# Side-chain changes in a minibinder against a spermine/spermidine acetyltransferase

The site on this spermine/spermidine acetyltransferase from Cyanobacteriota poses a mixed chemical problem: nonpolar side chains lie among arginines and acidic residues. A binder must cover the former without stripping water from charges it cannot pair.

Target sequence: MTLKIRPALANDIPLIDAYIRKKSEFDRAVGAYQGVLGVTPDKLQQTLFGAVPFAYVLFSELNDSPVGFALYGFRYSSFAGQPSIWLDDLYIDEMQRSQGAGAALMHHLAQIAQEYNCTHLAWTADARNIRGLQFYDRISATVTEQRGTRCFLSWAPKVGDRAKSHN

Starting 84-residue minibinder: LTTFSDRLRAMTKEELKEALEAMLRVMKLLGGDPSQITSIDIDDDKTITIRGEVEPFADFFREVFEDYYDLEFDGDVLTLRRRR

This is the structural model for those sequences.
């Protein structure tokens, strides 16, 4: 079995759209989402693959077949002079349970964070998604705040060559 | 800042029941049949009793709870007892 992470290309828009819909159905089942999806392939083309991409997409693939995705962007701290990663979506197909696809996506995001000298990664998760919160705990992400059912998470993974970044 | 274990221990009965019901709704999306679960009861000690055709859901419950709860299957009953 071969697990790989790859960036999305514009040709992948149907797959991105499908994963956003799956994530929204998951969030609706949890109780985290009540709205009507506004996403369209044309919006994805314009916002992810236009002149100024507002977010980026990674896929996890098992034996060359997609099994999950992550959608992320960068935030900037003016006082730190450094970016951070905002993880908007992480979703793994449940039929591929415990194959490490989620951990592989997060590890790849940690590598991206190292490349750009990000301070950390951040996201939210619903408190009722206890399997998701358990996963985040296993990678040593921390809940920094909870507002109602919304947990705010922060993750500053250790990456190679850490001594250079602390000098 | 709290671990998942600390957060799980701190959940009220109502919060824990809501999370378990969310897990069942997620299982429905994945082709499971949550109508096979007939009740979820949580007592004051946070012992969880799940009744019905529980076997198809066993791995799902183990994945989340086995590090913190002792799981016991007895016919159509799954009991999760928190370790002290």
């Amino acid at each position: 079995m071969t697990l790989k992470i790859r960036p999305a290309l514009a040709n992948d828009i149907p797959l991105i759209d499908a994963y956003i819909r799956k994530k929204s159905e998951f969030d609706r089942a949890v109780g985290a989402y009540q709205g009507v999806l506004g996403v369209t392939p044309d919006k994805l083309q314009q916002t992810l693959f236009g002149a100024v991409p507002f977010a980026y997409v990674l896929f996890s693939e098992l034996n060359d077949s997609p099994v999950g995705f992550a959608l992320y962007g960068f935030r900037y701290s003016s006082f730190a002079g450094q970016p951070s990663i905002w993880l908007d979506d992480l979703y793994i197909d449940e039929m591929q349970r415990s194959q490490g696809a989620g951990a592989a996506l997060m590890h790849h995001l940690a590598q991206i964070a190292q490349e750009y000298n990000c301070t950390h990664l951040a996201w939210t998760a619903d408190a009722r998604n206890i399997r998701g919160l358990q996963f985040y705990d296993r990678i040593s992400a921390t809940v920094t705040e909870q507002r109602g059912t919304r947990c705010f998470l922060s993750w500053a993974p250790k990456v190679g060559d850490r001594a250079k970044s602390h000098n | 800042l709290t671990t998942f274990s600390d957060r799980l221990r701190a959940m009220t009965k109502e919060e824990l029941k809501e999370a378990l019901e969310a897990m069942l709704r997620v299982m429905k999306l994945l082709g499971g049949d949550p109508s096979q679960i007939t009740s979820i009861d949580i007592d004051d000690d946070k012992t969880i009793t799940i009744r019905g055709e529980v076997e198809p859901f066993a791995d799902f419950f183990r994945e989340v709870f086995e590090d913190y709860y002792d799981l016991e299957f007895d016919g159509d009953v799954l009991t999760l007892r928190r370790r002290r």

All structures and binding outcomes here are computational estimates, and none has been measured. Each step applies one or two mutations to the running best, initially the starting design.

## 1. L30P/V64I

In the predictions, L30P/V64I appears to be neutral for binding. In binder helix 2, Leu30 rests against target Glu94, whereas proline meets Met95. In helix 3, Ile64 retains valine's packing against target Ile130 and Arg131 and its backbone hydrogen bond to Gln134. Both changes seem tolerated, but neither is kept.

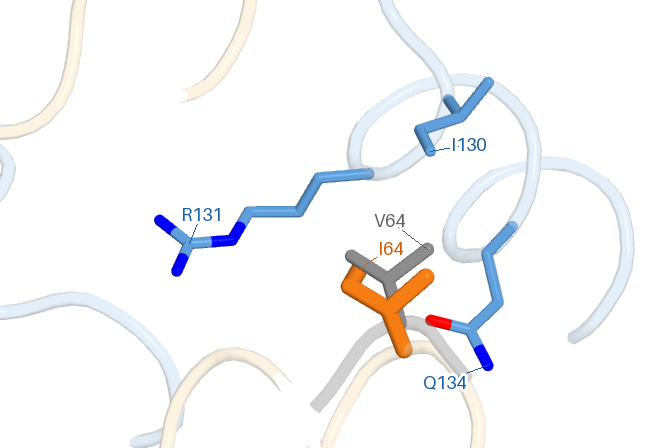
V64I beside target Ile130, Arg131 and Gln134, with the old side chain gray, the new one orange and target residues blue. In every panel, a dashed line is a polar contact in that particular model; the discussion ignores those that don't recur across predictions.

## 2. T3S/F4N

Where T3S/F4N is made, predicted affinity falls sharply. Binder Thr3, in a loop, only grazes target Asp137, but Phe4 in helix 1 covers Ile130, Leu133, Gln134 and Asp137. The variant cannot be placed reliably and is discarded. Replacing a broad nonpolar ring with a small amide is the likelier cause, although the mutations are not separated.

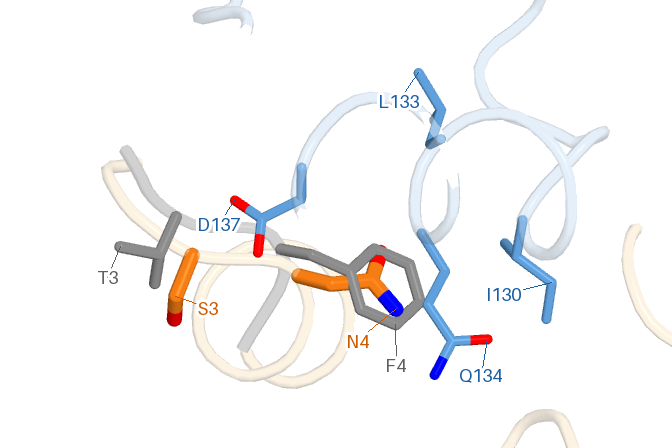
T3S/F4N laid onto the earlier design's pose, with target Ile130, Leu133, Gln134 and Asp137.

## 3. F4L

With F4L, computed affinity for the target is maintained. Leucine loses the contact with target Ile130 but still meets Leu133, Gln134 and Asp137, and the backbone hydrogen bond to Asp137 persists. This suggests that nonpolar bulk matters more here than aromaticity. The running best retains Phe4.

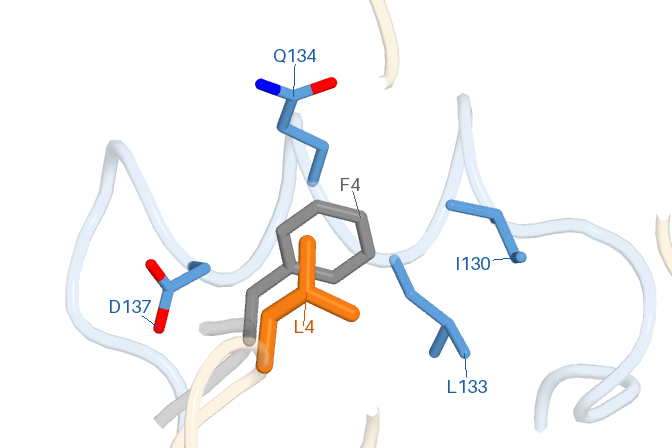
F4L with target Ile130, Leu133, Gln134 and Asp137.

## 4. F4N/D67E

The F4N/D67E variant's affinity is estimated to be lower than that of the running best. The binder adopts a different pose, with Asn4 against target Arg128. Binder loop residue Asp67 forms a salt bridge with target Arg138, whereas Glu67 finds no lasting partner. Either mutation could contribute, though both Asn4 variants now fare poorly. The pair is dropped.

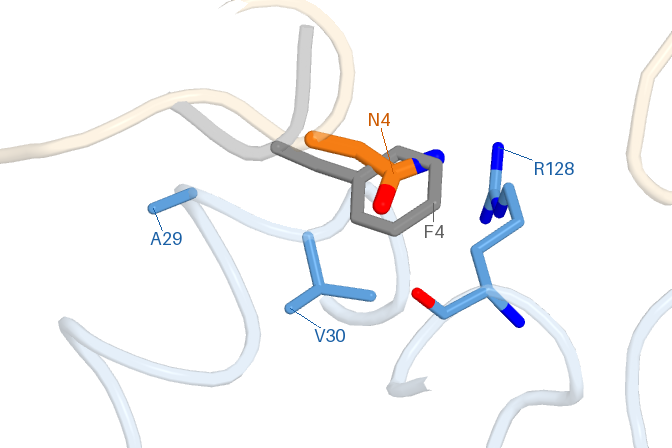
F4N with the old binder laid onto the new pose, showing target Ala29, Val30 and Arg128.

## 5. F4L/V26A

For F4L/V26A, binding is expected to be on par with the running best's. Leu4 now contacts only target Gln134, while Ala26 in binder helix 2 still reaches target Phe26, as valine does. New hydrogen bonds from binder Glu63 and Asp67 to target Arg138 and Gln134, respectively, may offset the reduced packing. The starting design remains the running best.

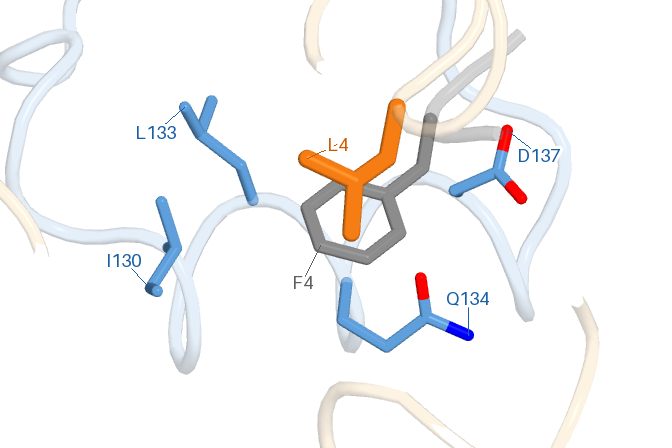
F4L alongside target Ile130, Leu133, Gln134 and Asp137.

## 6. A19Q

A19Q is a large predicted loss for binding. The methyl group of Ala19, in binder helix 2, fits against target Arg128 and Ile130. With glutamine, no dependable bound arrangement emerges. This single mutation isolates the position, and suggests that the space cannot accommodate a longer, polar side chain. Alanine stays.

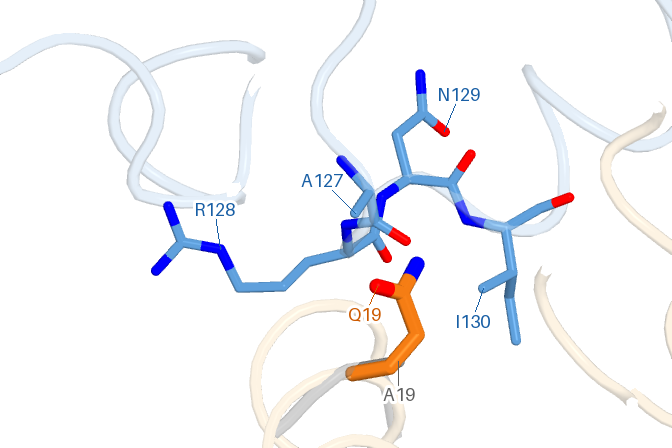
A19Q laid onto the earlier design's pose, with target Ala127, Arg128, Asn129 and Ile130.

## 7. R25W/L30H

As modelled, R25W/L30H appears to compromise binding severely. In binder helix 2, Arg25 hydrogen-bonds to the backbone of target Ala29 and Val30, and Leu30 lies against target Glu94. Tryptophan cannot reproduce arginine's spread of hydrogen-bond donors, which may explain the result. However, the variant's pose is uncertain and histidine may share responsibility. Neither mutation is kept.

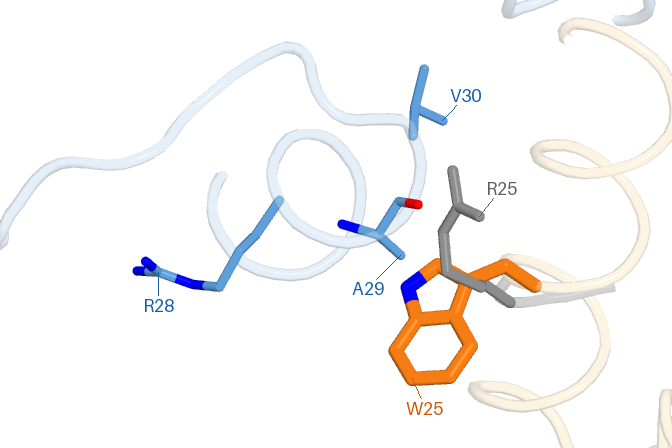
R25W with target Arg28, Ala29 and Val30.

## 8. T2S/A22E

Where T2S/A22E is made, modelled affinity drops steeply. Binder loop residue Thr2 merely brushes target Val143, while Ala22 in helix 2 sits against target Val30. The variant has no well-defined pose and is rejected. Forcing a larger, charged side chain against valine is plausibly more costly than trimming Thr2, but this is an inference.

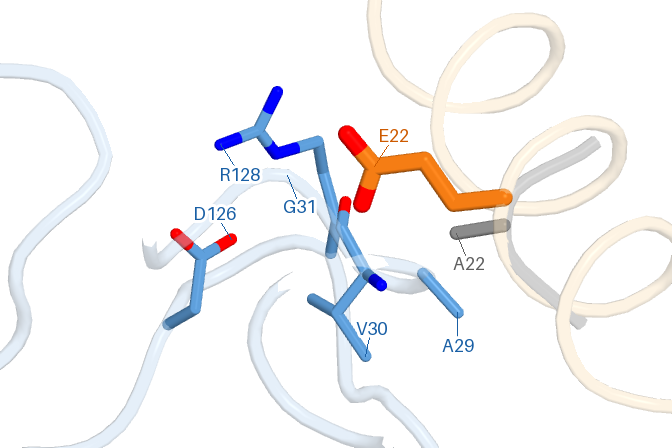
A22E laid onto the earlier design's pose, with target Ala29, Val30, Gly31, Asp126 and Arg128.

## 9. L30E/D45N

With L30E/D45N, computed affinity for the target improves. Binder Glu30 keeps leucine's contact with target Glu94 and adds a salt bridge to Arg97, which may outweigh repulsion between the two glutamates. Binder Glu63 also gains a backbone hydrogen bond to target Arg138. Loop position 45 has no persistent target contact before or after, though an indirect contribution cannot be excluded. Both mutations enter the running best.

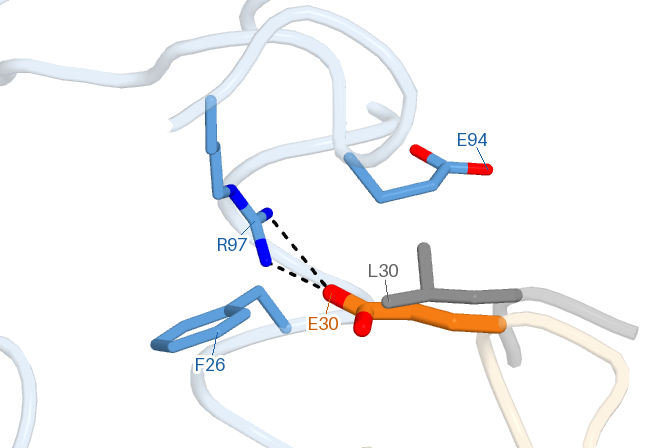
L30E with target Phe26, Glu94 and Arg97.

## 10. D41E/E66G

The affinity of D41E/E66G is estimated to be close to that of the running best. Binder positions 41, in strand 1, and 66, in helix 3, do not engage the target in either form. The backbone hydrogen bond from binder Glu63 to target Arg138 disappears at no evident cost. The running best is unchanged.

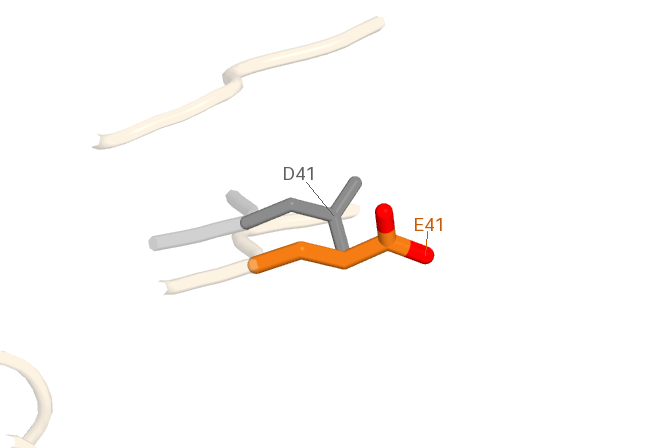
D41E, with no target residue close enough to be drawn.

## 11. T3Y/V26N

For T3Y/V26N, binding is expected to be far weaker than the running best's. Binder Thr3 sits at the edge of target Asp137, while Val26 contacts target Phe26 and Ala29. The variant yields no reliable pose and is set aside. Since alanine is tolerated at position 26, asparagine's polarity may be the difficulty, although the bulky tyrosine could also interfere.

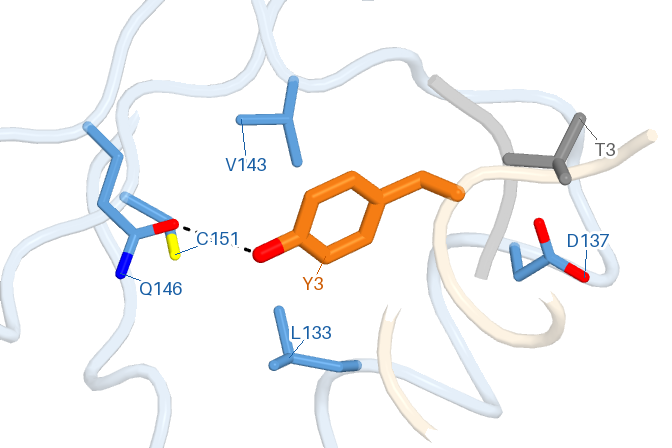
T3Y with target Leu133, Asp137, Val143, Gln146 and Cys151.

## 12. Y68L

Y68L is predicted to be binding-neutral. Tyr68, in a binder loop, makes only glancing contact with target Gln134 and Asp137, and leucine makes none that lasts. The aromatic ring therefore seems dispensable, but leucine offers no clear advantage and is not adopted.

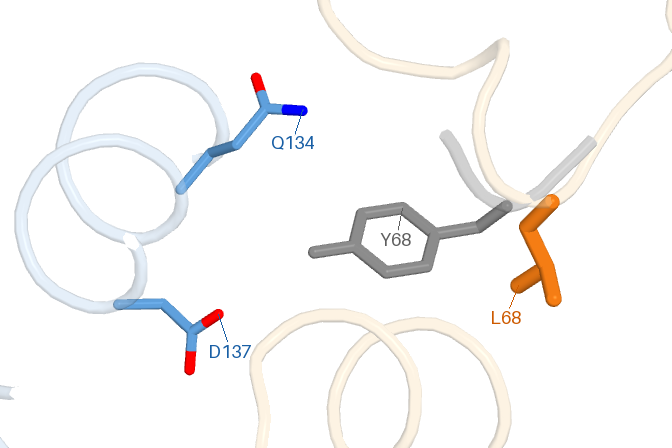
Y68L with target Gln134 and Asp137.

## 13. E63D

In the calculations, E63D appears to be neutral for binding. The shorter acid in binder helix 3 preserves the salt bridge to target Arg131 but loses backbone hydrogen bonds to Gln134 and Arg138. Those bonds apparently add little while the charge pair remains. Glu63 is retained.

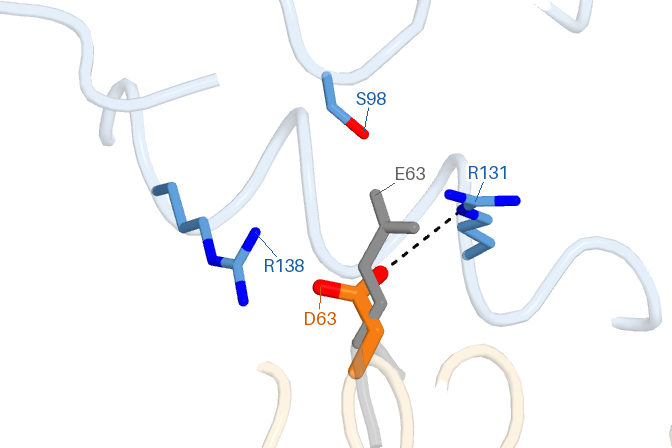
E63D with target Ser98, Arg131 and Arg138.

## 14. Y68T

Where Y68T is made, predicted affinity climbs. Threonine gives up tyrosine's light contact with target Gln134 and Asp137 and acquires no stable replacement. Leucine does likewise without benefit, so the contacts do not explain the gain. A small polar residue may simply suit this binder loop better. Y68T is carried forward.

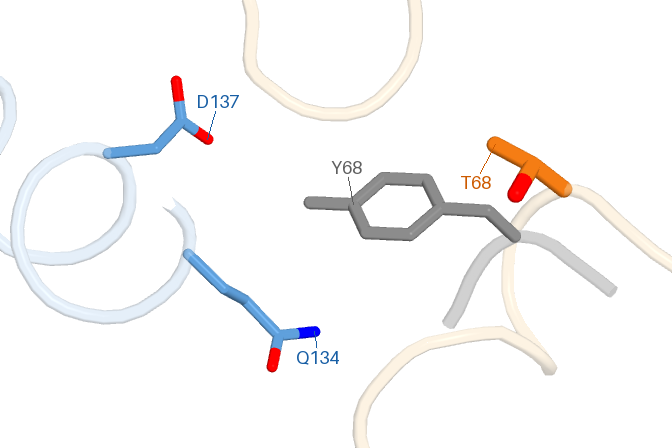
Y68T with target Gln134 and Asp137.

## 15. M11K/M27L

With M11K/M27L, modelled affinity for the target improves. Neither methionine holds a steady target contact in the running best. Lys11, in a binder loop, donates a hydrogen bond to the backbone of target Ala127, and Leu27 in helix 2 just reaches target Arg131. Binder Glu63 and Val64 also regain packing against Arg131. Either mutation could underlie the gain, and both join the running best.

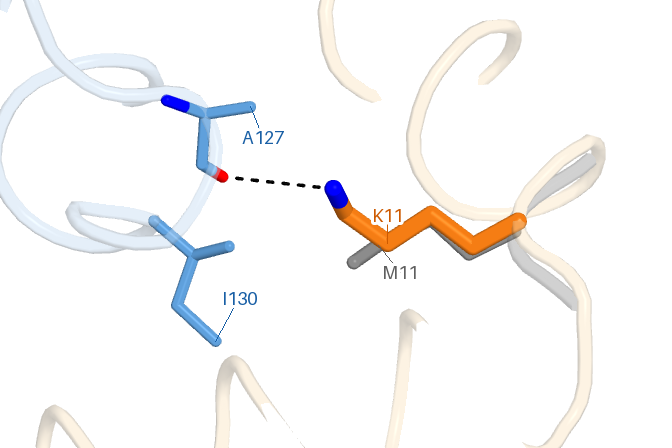
M11K with target Ala127 and Ile130.

## 16. Q36K/A58V

The Q36K/A58V variant's affinity is estimated to be far lower than that of the running best. Binder positions 36, in a loop, and 58, in helix 3, lack stable target contacts before and after. Small shifts elsewhere, including lost packing between binder Glu63 and target Arg131, do not account for so large a drop. An effect on the binder's own fold is possible. The pair is discarded.

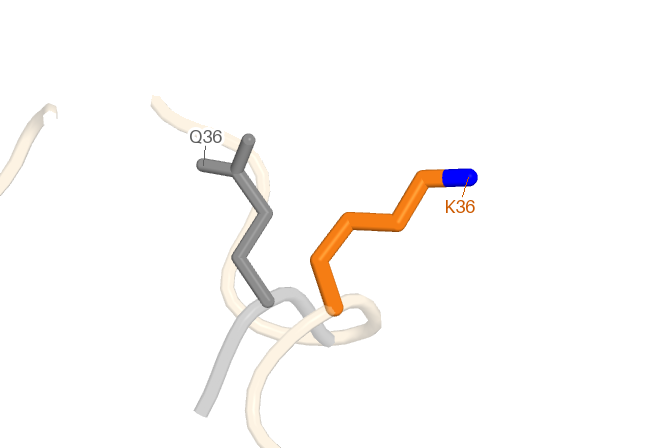
Q36K, with no target residue near enough to be drawn.

## 17. R7K/A19L

R7K/A19L is a large computed loss for binding. Arg7, in binder helix 1, lies against target Val143 and hydrogen-bonds to Gln146, while lysine does neither. Leu19 keeps alanine's contact with target Ile130 but loses Arg128. Binder Lys11, Met23 and Phe65 also lose contacts with target Ala127, Asn129 and Ile130, respectively. Crowding at position 19 would fit both this result and A19Q, although R7K may contribute. Neither is kept.

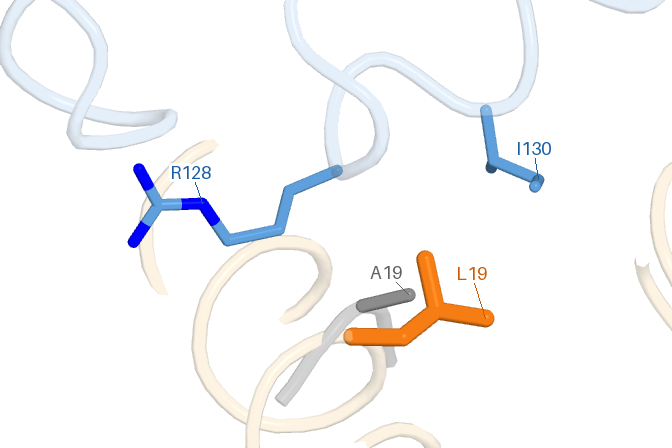
A19L with target Arg128 and Ile130.

## The resulting design and what the target favors

The overall best design is M11K/M27L/L30E/D45N/Y68T. It is predicted to bind far better than the starting design, and its interface is modelled with confidence.

Final sequence: LTTFSDRLRAKTKEELKEALEAMLRVLKLEGGDPSQITSIDIDDNKTITIRGEVEPFADFFREVFEDTYDLEFDGDVLTLRRRR

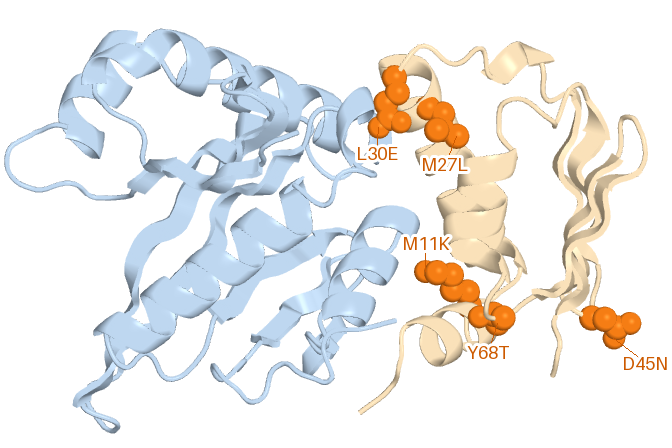
The final complex, with the target pale blue, the binder pale orange and side chains that differ from the start as orange spheres.

The predictions favor a binder that surrounds target Ile130 with nonpolar side chains, here Phe4, Ala19, Met23, Val64 and Phe65. Binder position 4 appears to need hydrophobic bulk, which phenylalanine or leucine supplies. Alanine is favored at position 19 and probably at 22, which faces target Val30 and Arg128. Valine or alanine suits position 26, against target Phe26.

Around this core, the models favor polar side chains with specific partners. Binder Arg7 hydrogen-bonds to target Gln146, while Lys11 and Arg25 bond to the target backbone. Binder Glu30 pairs with a target arginine, Arg97 when first introduced and Arg131 in the final model. Evidence for these preferences comes from paired mutations, whereas the benefit of Thr68 is isolated but unexplained.

The predictions argue most directly against enlarging binder position 19. With less certainty, they disfavor asparagine at 4 or 26, glutamate at 22, and replacing Arg7 or Arg25. Positions outside the interface also call for care, since Q36K/A58V sharply lowers predicted binding without either residue steadily touching the target.